# Editing a helical minibinder against the ribosomal silencing factor RsfS

The surface of bacterial RsfS covered by this binder combined an exposed β-sheet, a neighboring helical region rich in aromatic side chains, and flanking loops. Charged residues bordered its largely hydrophobic center.

Target sequence: MSTSDSRSREKRPARKVAAAGGAGKPVADASSAELAREAAQHALAKKAEDLVVLDLRTLSPIADFFVIATGLSDVHVRAIADSVQEGLLAGSRRAKPWHLEGNDTLRWVLLDYVTVVVHVFQRGTREYYGLERFWGDAPREEIADAPGGAGGAA

Starting binder, 92 residues: NEIEEKKEKYIERLKERFKKFKERMGALSGSERMEKAKERIEEQAEELFEKIVEELKEVEDDEEELEELEERMDLFFFALRSLLRQAIRNSQ

The two are predicted to dock like this:
């Protein structure tokens, strides 16, 4: 039982691989990365701050990506979390979180989509607990709203 | 006195809950990657644990500060519970 969960016993060198080629895999195997990007976009639609996507695929089997965002208040954290949930449910995967927690305090809301875990913090809570530090060597992408085609500033 | 009794009670609760978290994480079987993730998680969680204990010890006659620290304890337990749940899912 527990022994069959792990392919990491193969000790594949991290130097390639990630199965990026996907031979024998379903065609849309970038699905967790796409789900993380969609979650990030829905969080930004409600003006989430300091949004970061951490790529955990080479470091831990716990998840493929963490999406981490900051809200400025209880109401803002709820708006961000609701936007992610509504947007992912309306998307092509009709994704629902496997587990969610934190809606009673709104200091830290966790939306667990299995391969993607979304964390929405208030500012002080994010800094105090430093969850990003647990995975500080993970490849990361900071995402901000682009001006779209509106501005030109670039 | 009353505040000192609360501080001691909170510190004991932290110790017991963190001890249980470590026991449950340690009981999970897993790959070499999972074992490294568990060590990483436990090291960071221990830093937070010690930080909260130190803050509790520094409270003097300030019940409002003690209430804020109780909230920090509760969020710490939330973090531990969430990490454990994720680890359990991926160890089986």
């Amino acid at each position: 039982m527990s022994t069959s969960d792990s392919r990491s016993r193969e000790k594949r060198p991290a130097r390639k691989v990630a199965a990026a080629g996907g031979a024998g895999k379903p065609v849309a195997d970038a699905s967790s990365a796409e789900l993380a990007r969609e979650a990030a976009q829905h969080a930004l639609a409600k003006k989430a701050e300091d949004l970061v996507v951490l790529d955990l695929r080479t470091l831990s089997p716990i998840a493929d990506f963490f999406v981490i965002a900051t809200g400025l208040s209880d109401v803002h954290v709820r708006a961000i979390a609701d936007s992610v949930q509504e947007g992912l449910l309306a998307g092509s995967r009709r994704a629902k979180p496997w587990h969610l927690e934190g809606n009673d305090t709104l200091r830290w809301v966790l939306l667990d989509y299995v391969t993607v875990v979304v964390h929405v913090f208030q500012r002080g809570t994010r800094e105090y607990y430093g969850l990003e530090r647990f995975w500080g060597d993970a490849p990361r992408e900071e995402i901000a709203d682009a001006p779209g085609g509106a501005g030109g500033a670039a | 006195n009353e505040i000192e009794e609360k501080k001691e009670k909170y510190i004991e609760r932290l110790k017991e809950r963190f001890k249980k978290f470590k026991e449950r994480m340690g009981a999970l079987s897993g790959s070499e990657r999972m074992e490294k993730a568990k060590e990483r998680i436990e090291e960071q969680a221990e830093e937070l644990f010690e930080k909260i204990v130190e803050e509790l010890k520094e409270v003097e006659d300030d019940e409002e500060e003690l209430e804020e620290l109780e909230e920090r304890m509760d969020l710490f337990f939330f973090a531990l519970r969430s990490l454990l749940r994720q680890a359990i899912r991926n160890s089986q």

The binder's second helix ran from the target loop around Pro61 past target Phe134 to Tyr128. Its third helix crossed the sheet at target Trp98, Glu101 and Trp108. All structures and binding effects described here were computed rather than measured. Each mutant was made from, and compared with, the working design, meaning the best design found up to that point.

## I52L+L75S+R81P

Predicted affinity for I52L+L75S+R81P showed a steep decline from the starting design. Binder Ile52 and Leu75 had rested against target Tyr128 and Tyr129, respectively, and Arg81 had formed a salt bridge with target Glu101. The mutant could not be placed reliably on the target. Serine offers little hydrophobic surface, and proline both removes the charge and may distort the third helix, but these effects were not separated.

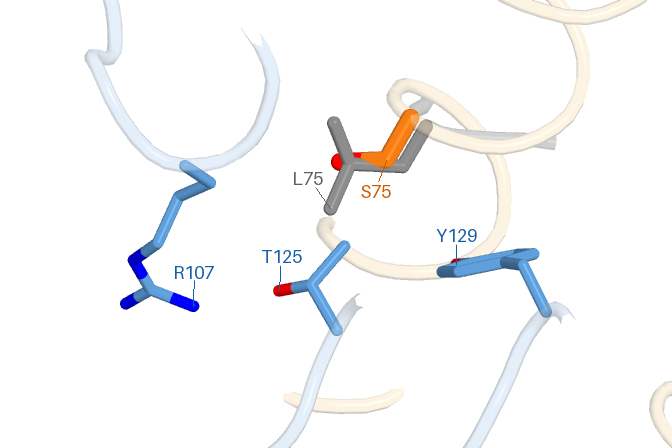
L75S is overlaid on the earlier pose, with the old side chain gray, the new one orange, and target Arg107, Thr125 and Tyr129 blue. The close-ups each come from a single predicted structure, whose polar contacts are dashed; the description keeps to bonds found in a majority of the models.

## R40G+R89T+Q92K

R40G+R89T+Q92K amounted to a large loss for predicted binding. Binder Arg40 had paired with target Asp137, and Arg89 with target Asp112, each also making a backbone hydrogen bond and lying against a tryptophan. The binder's terminal Gln92 had no consistent partner. No dependable complex emerged, so the new contacts were unknown, but removal of the arginines was the likeliest cause.

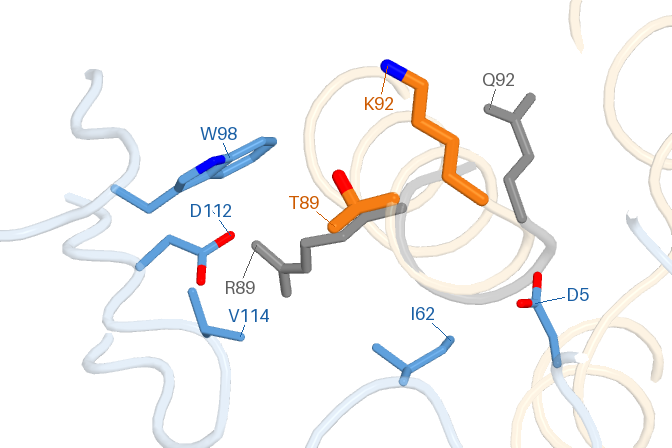
R89T+Q92K is overlaid on the earlier pose near target Ile62, Trp98, Asp112 and Val114.

## E71D+L83Y+N90A

When modeled, E71D+L83Y+N90A appeared to enhance binding greatly. All three edits lay in the third helix. Asp71 preserved the salt bridge to target Arg107, while Tyr83 grazed target Trp108 and Leu131 where leucine had made no steady contact. Ala90 stayed against target Ile62 but gave up asparagine's hydrogen bond to that backbone and its contact with target Pro61.

Binder Arg89 now bonded to the target Ile62 backbone instead, Phe76 gained a backbone hydrogen bond to target Tyr129, and Phe78 reached target Gly102. The helix may have settled more snugly, although no single edit could be credited. This mutant became the working design.

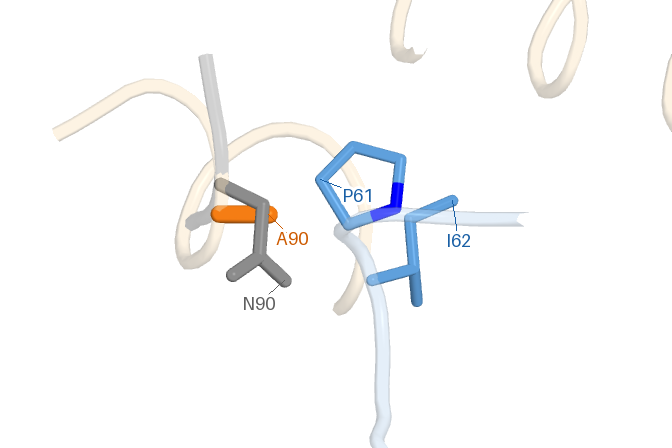
N90A is shown beside target Pro61 and Ile62.

## R40K+F76R+Q86E

Against the working design, R40K+F76R+Q86E was predicted to bind far more weakly. The binder adopted a different pose, in which Lys40 kept none of arginine's contacts with target Phe134, Trp135 and Asp137. Binder position 76 left target Tyr129 for Ile62, Val114 and a salt bridge with Asp112, while position 86 moved from target Ile62 to Phe134. New charges facing a hydrophobic surface may have disfavored the original arrangement.

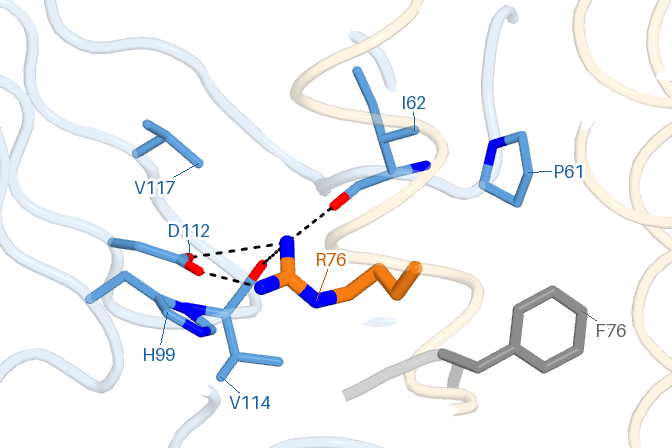
F76R is shown with the old binder overlaid on the new pose, near target Ile62, Asp112 and Val114.

## Q44H+I52V

The expected effect of Q44H+I52V on affinity was beneficial. In the second helix, His44 retained glutamine's hydrogen bond to the target Tyr129 backbone and extended its packing from target Phe134 to Tyr129 and Leu131 as well. Val52, like isoleucine, lay against target Tyr128.

Elsewhere, binder Tyr83 gained a hydrogen bond to target Trp135, Ile41 met target Ile62, and Glu47 met target Phe134, while Leu75 and Gln86 eased away from target Arg107 and Ile62. A flat ring capable of hydrogen bonding plausibly suited this aromatic patch, though Q44H was not tested alone. Both edits were carried forward into the working design.

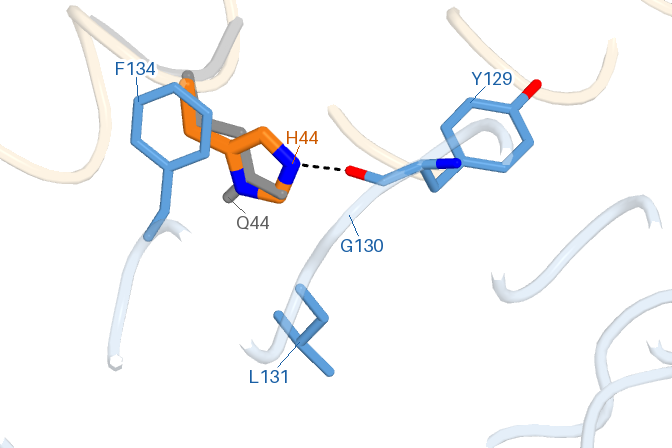
Q44H is shown with target Tyr129, Gly130, Leu131 and Phe134.

## R33H+S82W+R85V

With R33H+S82W+R85V, predicted affinity declined. Binder His33 lay along the target loop, keeping the backbone hydrogen bond to Ser60 but not that to Arg57. Binder Trp82 reached target Phe66, Leu110, Val117 and His119, where serine had only skimmed the sheet.

Binder Val85 still touched target Trp98 but lost arginine's hydrogen bond to His99 and salt bridge to Glu101. Binder Arg89 also lost its bonds to the target backbone. The added packing apparently did not repay these polar losses.

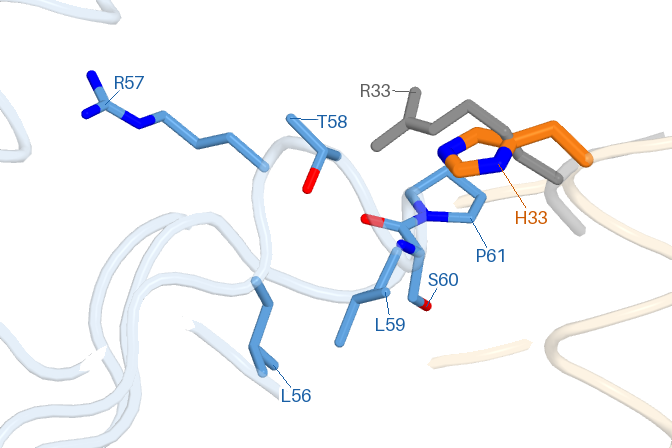
R33H is shown against the target loop from Leu56 to Pro61.

## E55D+E58S+F78I

E55D+E58S+F78I made little difference to predicted binding. The shorter Asp55 lost glutamate's hydrogen bond to target Tyr128, and binder position 58 remained out of contact. On the sheet, Ile78 kept target Glu101 and Trp108 but no longer reached Gly102 or Leu110, suggesting that the full phenylalanine ring was dispensable. The edits were not retained.

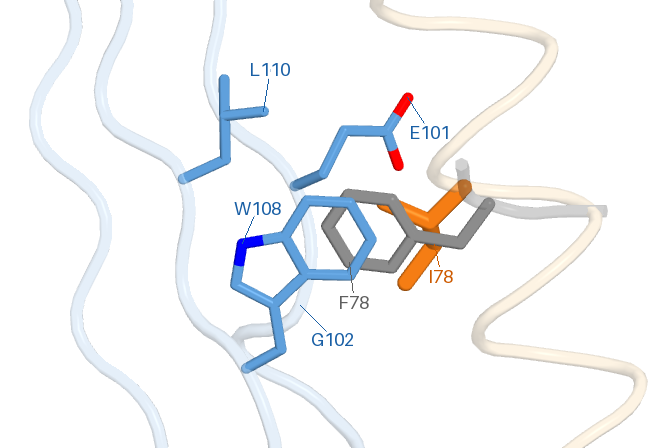
F78I is shown over target Glu101, Gly102, Trp108 and Leu110.

## R33E+Q86N

In the model, R33E+Q86N appeared to impair binding. Binder Glu33 could not donate arginine's hydrogen bonds to the backbone of target Arg57 and Ser60, and only brushed the loop. Binder Asn86 kept faint contact with target Ile62, Asp112 and Val117 but fell short of Phe66 and Leu110. Either edit could have contributed.

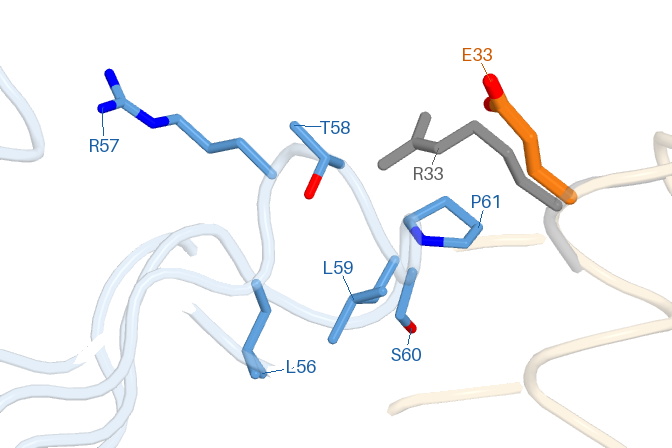
R33E is shown beside the target loop containing Arg57, Ser60 and Pro61.

## E43Q+E55P

The E43Q+E55P mutant and the working design were predicted to bind about equally. Binder Gln43 had a lighter hold on target Phe134, and Pro55 lost contact with target Tyr128, which instead gained a backbone hydrogen bond with binder Leu48. Proline may have been tolerated because it lay toward the end of the second helix. The working design was unchanged.

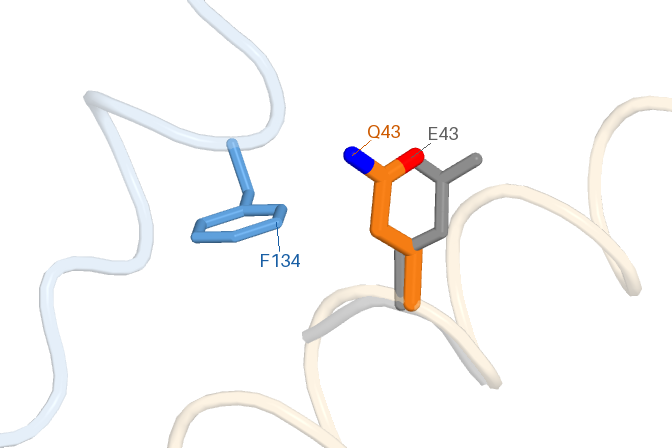
E43Q is shown next to target Phe134.

## E43I+R85Y

The computed effect of E43I+R85Y on affinity was detrimental. Binder Ile43 lay against target Phe134 as glutamate had. Tyr85 still touched target His99, but the hydrogen bond to it, the packing against target Trp98 and the salt bridge to target Glu101 were gone. This again pointed to a need for arginine's reach and charge.

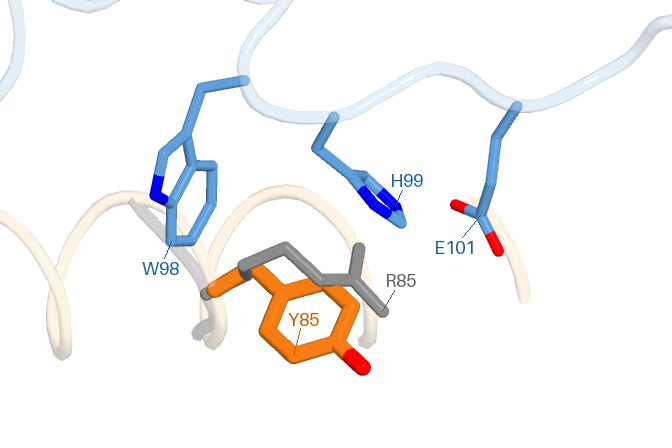
R85Y is shown with target Trp98, His99 and Glu101.

## R72F+R81L

Predicted affinity for R72F+R81L fell below that of the working design. In the third helix, Phe72 took over arginine's packing against target Tyr128, whereas Leu81 lost the salt bridge to target Glu101 and found no other partner. The missing charge pair was the simplest explanation, though not an isolated one.

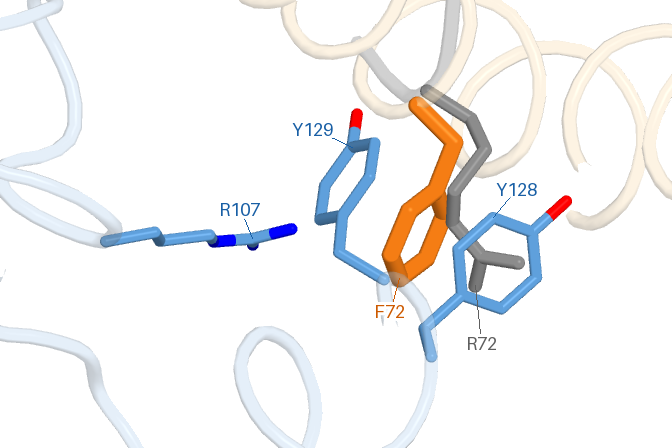
R72F is shown near target Arg107, Tyr128 and Tyr129.

## E47K+R89K

E47K+R89K represented a loss for predicted binding. Binder Lys89 reproduced arginine's contacts, including the salt bridge to target Asp112, so the contacts revealed no defect there. Binder Lys47 lost both the salt bridge to target Arg133 and the packing against Phe134. Repulsion from target Arg133 was a plausible cause, although lysine might also have been a poorer substitute at position 89 than it looked.

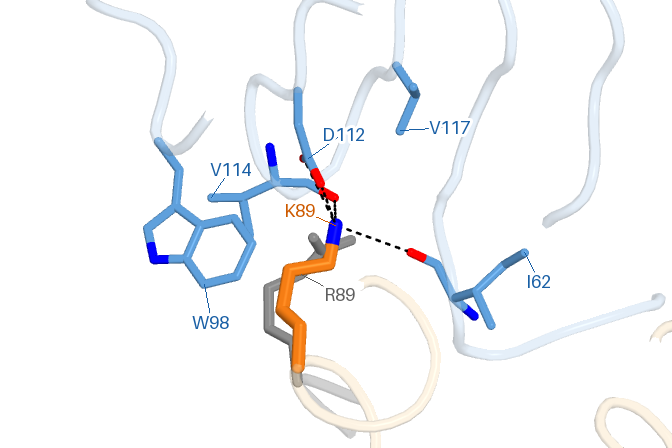
R89K is shown among target Ile62, Trp98, Asp112 and Val114.

## E47Q+Q86M

As modeled, E47Q+Q86M left binding essentially unaffected. Binder Gln47 gave up the salt bridge to target Arg133 but stayed against Phe134. Met86 turned glutamine's glancing contacts with target Ile62, Phe66 and Val117 into firmer packing, and binder Tyr83 settled against target Trp135. These changes were either minor or offsetting, and the edits were not kept.

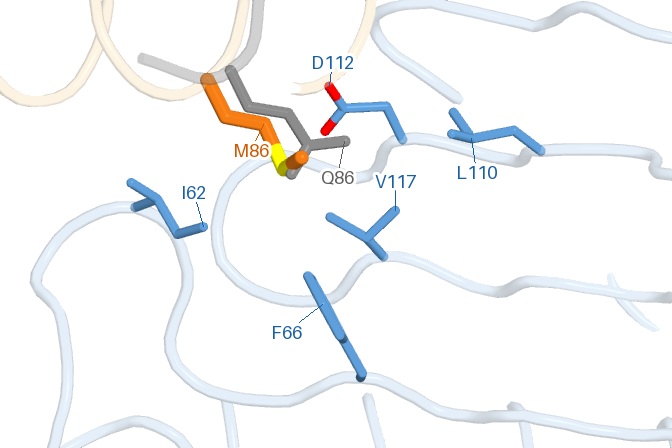
Q86M is shown with target Ile62, Phe66, Leu110, Asp112 and Val117.

## L75F+F78Y+R85H

Compared with the working design, L75F+F78Y+R85H was expected to bind more weakly. Binder Phe75 met target Arg107 and Tyr129 in place of Thr125. Tyr78 added hydrogen bonds to the backbone of target Glu101 and Trp108 but lost Gly102 and Leu110. His85 kept the hydrogen bond to target His99 while losing Trp98 and the Glu101 salt bridge, suggesting that this bond alone could not stand in for arginine.

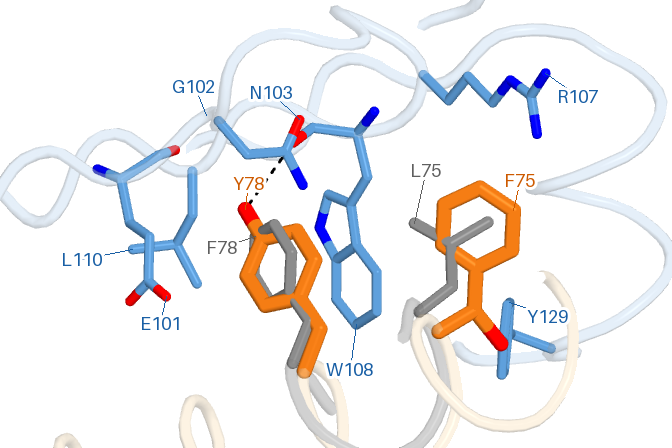
L75F+F78Y is shown near target Glu101, Arg107, Trp108 and Tyr129.

## R33E+F78M

No appreciable effect on affinity was predicted for R33E+F78M. Binder Glu33 again lost the hydrogen bonds to the target loop, and Met78 kept phenylalanine's contacts except for target Leu110. Unless methionine compensated, the loop bonds mattered little, which made Q86N the stronger suspect in R33E+Q86N. The working design stayed as it was.

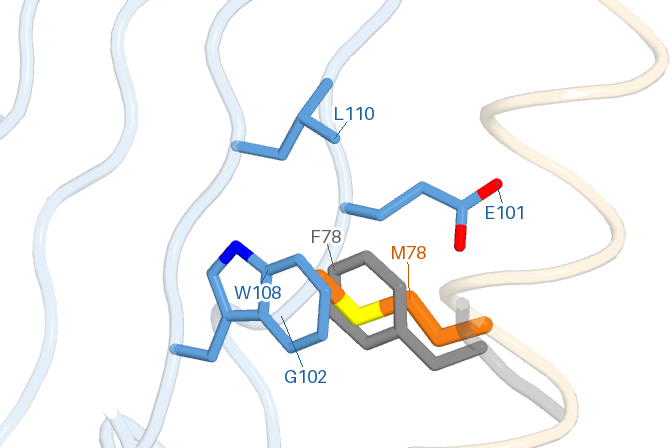
F78M is shown over target Glu101, Gly102, Trp108 and Leu110.

## E47V+F78L

Predicted affinity for E47V+F78L showed no real departure from the working design. Binder Val47 touched target Phe134 without pairing with Arg133, and Leu78 held target Glu101 and Trp108 while releasing Gly102 and Leu110. Neutralizing position 47 thus seemed more acceptable than reversing its charge. Neither edit was adopted.

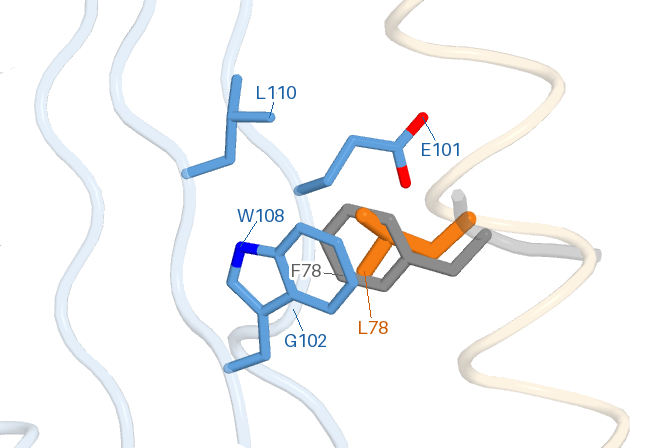
F78L is shown against target Glu101, Gly102, Trp108 and Leu110.

## L48P+F78M+Y83F

L48P+F78M+Y83F was a large setback for predicted binding. Binder Pro48 still touched target Tyr129, but proline in the middle of the second helix probably strained it, and neighboring Glu47 lost its packing against target Phe134. Lacking a hydroxyl, binder Phe83 lost the hydrogen bond to target Trp135, left Ile62 and only grazed Leu131 and Phe134. Met78 retained target Glu101 and Trp108 and had been tolerated earlier, so suspicion fell on the other two edits.

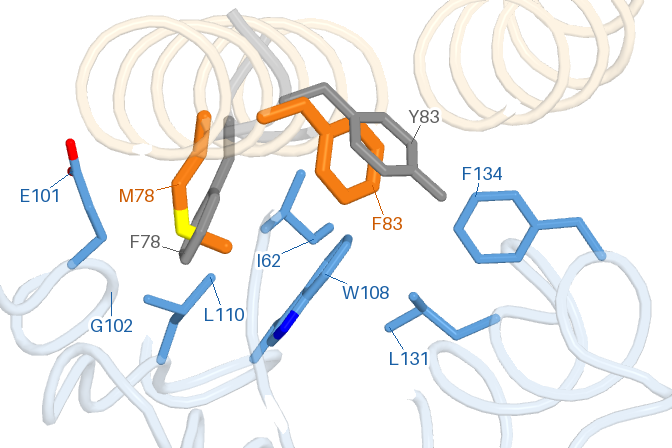
F78M+Y83F is shown with target Ile62, Glu101, Trp108, Leu131 and Phe134.

## H44M+A87F

The predicted effect of H44M+A87F on affinity was unfavorable. Binder Met44 kept target Phe134 but lost histidine's backbone hydrogen bond and its packing against target Tyr129 and Leu131. Binder Phe87 pressed against target Ile62, which alanine had scarcely reached, and Gln86 joined it as Ile41 withdrew. Binder Tyr83 also lost its bond to target Trp135. Loss of the histidine, crowding by the new ring, or both could explain the decline.

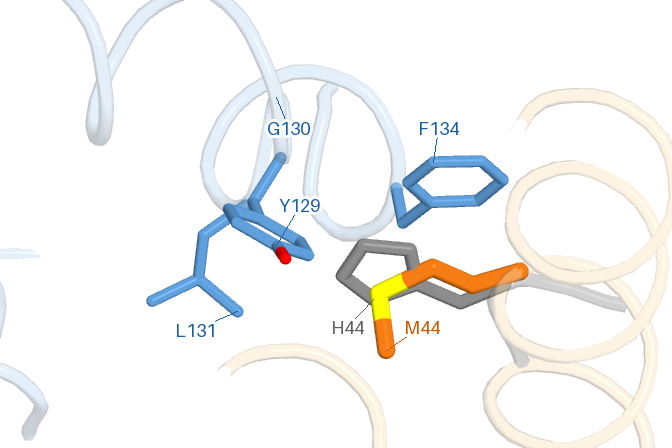
H44M is shown beside target Tyr129, Gly130, Leu131 and Phe134.

## Q44H+I52V+E71D+L83Y+N90A

The best design overall combined E71D+L83Y+N90A with Q44H+I52V. It had a confidently modeled interface and was predicted to bind far better than the starting design.

Final sequence: NEIEEKKEKYIERLKERFKKFKERMGALSGSERMEKAKERIEEHAEELFEKVVEELKEVEDDEEELEELEDRMDLFFFALRSYLRQAIRASQ

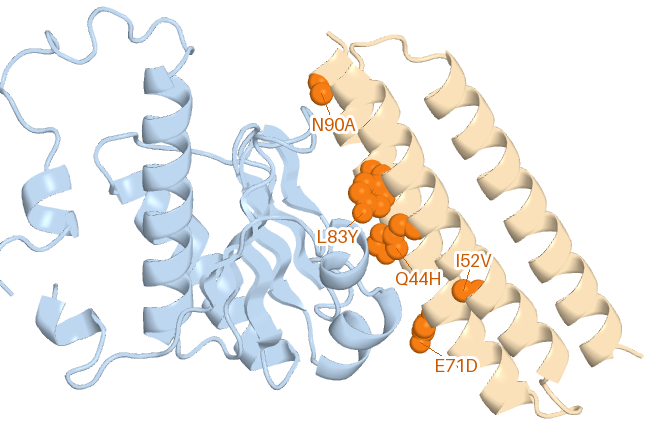
The final complex is shown with the target pale blue, the binder pale orange, and side chains that differ from the start as orange spheres.

## What RsfS wanted from a binder

The predictions favored side chains that combined packing with polar bonds, though each preference was inferred from edits made in groups. On the second helix, these were Arg40 beside target Trp135 and Asp137, and His44 among target Tyr129, Leu131 and Phe134, supported by aliphatic residues at binder positions 48 and 52. On the third, they were Tyr83 bonded to target Trp135, Arg85 reaching target His99 and Glu101, and Arg89 paired with target Asp112. Binder Arg81 facing target Glu101, an acidic residue at 71 facing target Arg107, and a small residue at 90 completed the favored pattern.

Binder position 78 accepted several hydrophobic side chains over target Trp108, and positions 33, 43 and 55 showed some latitude. The predictions argued against proline at binder position 48 or 81, positive charge at 47, new charges at 76 and 86, and, most consistently, giving up Arg85, even in exchange for more packing elsewhere.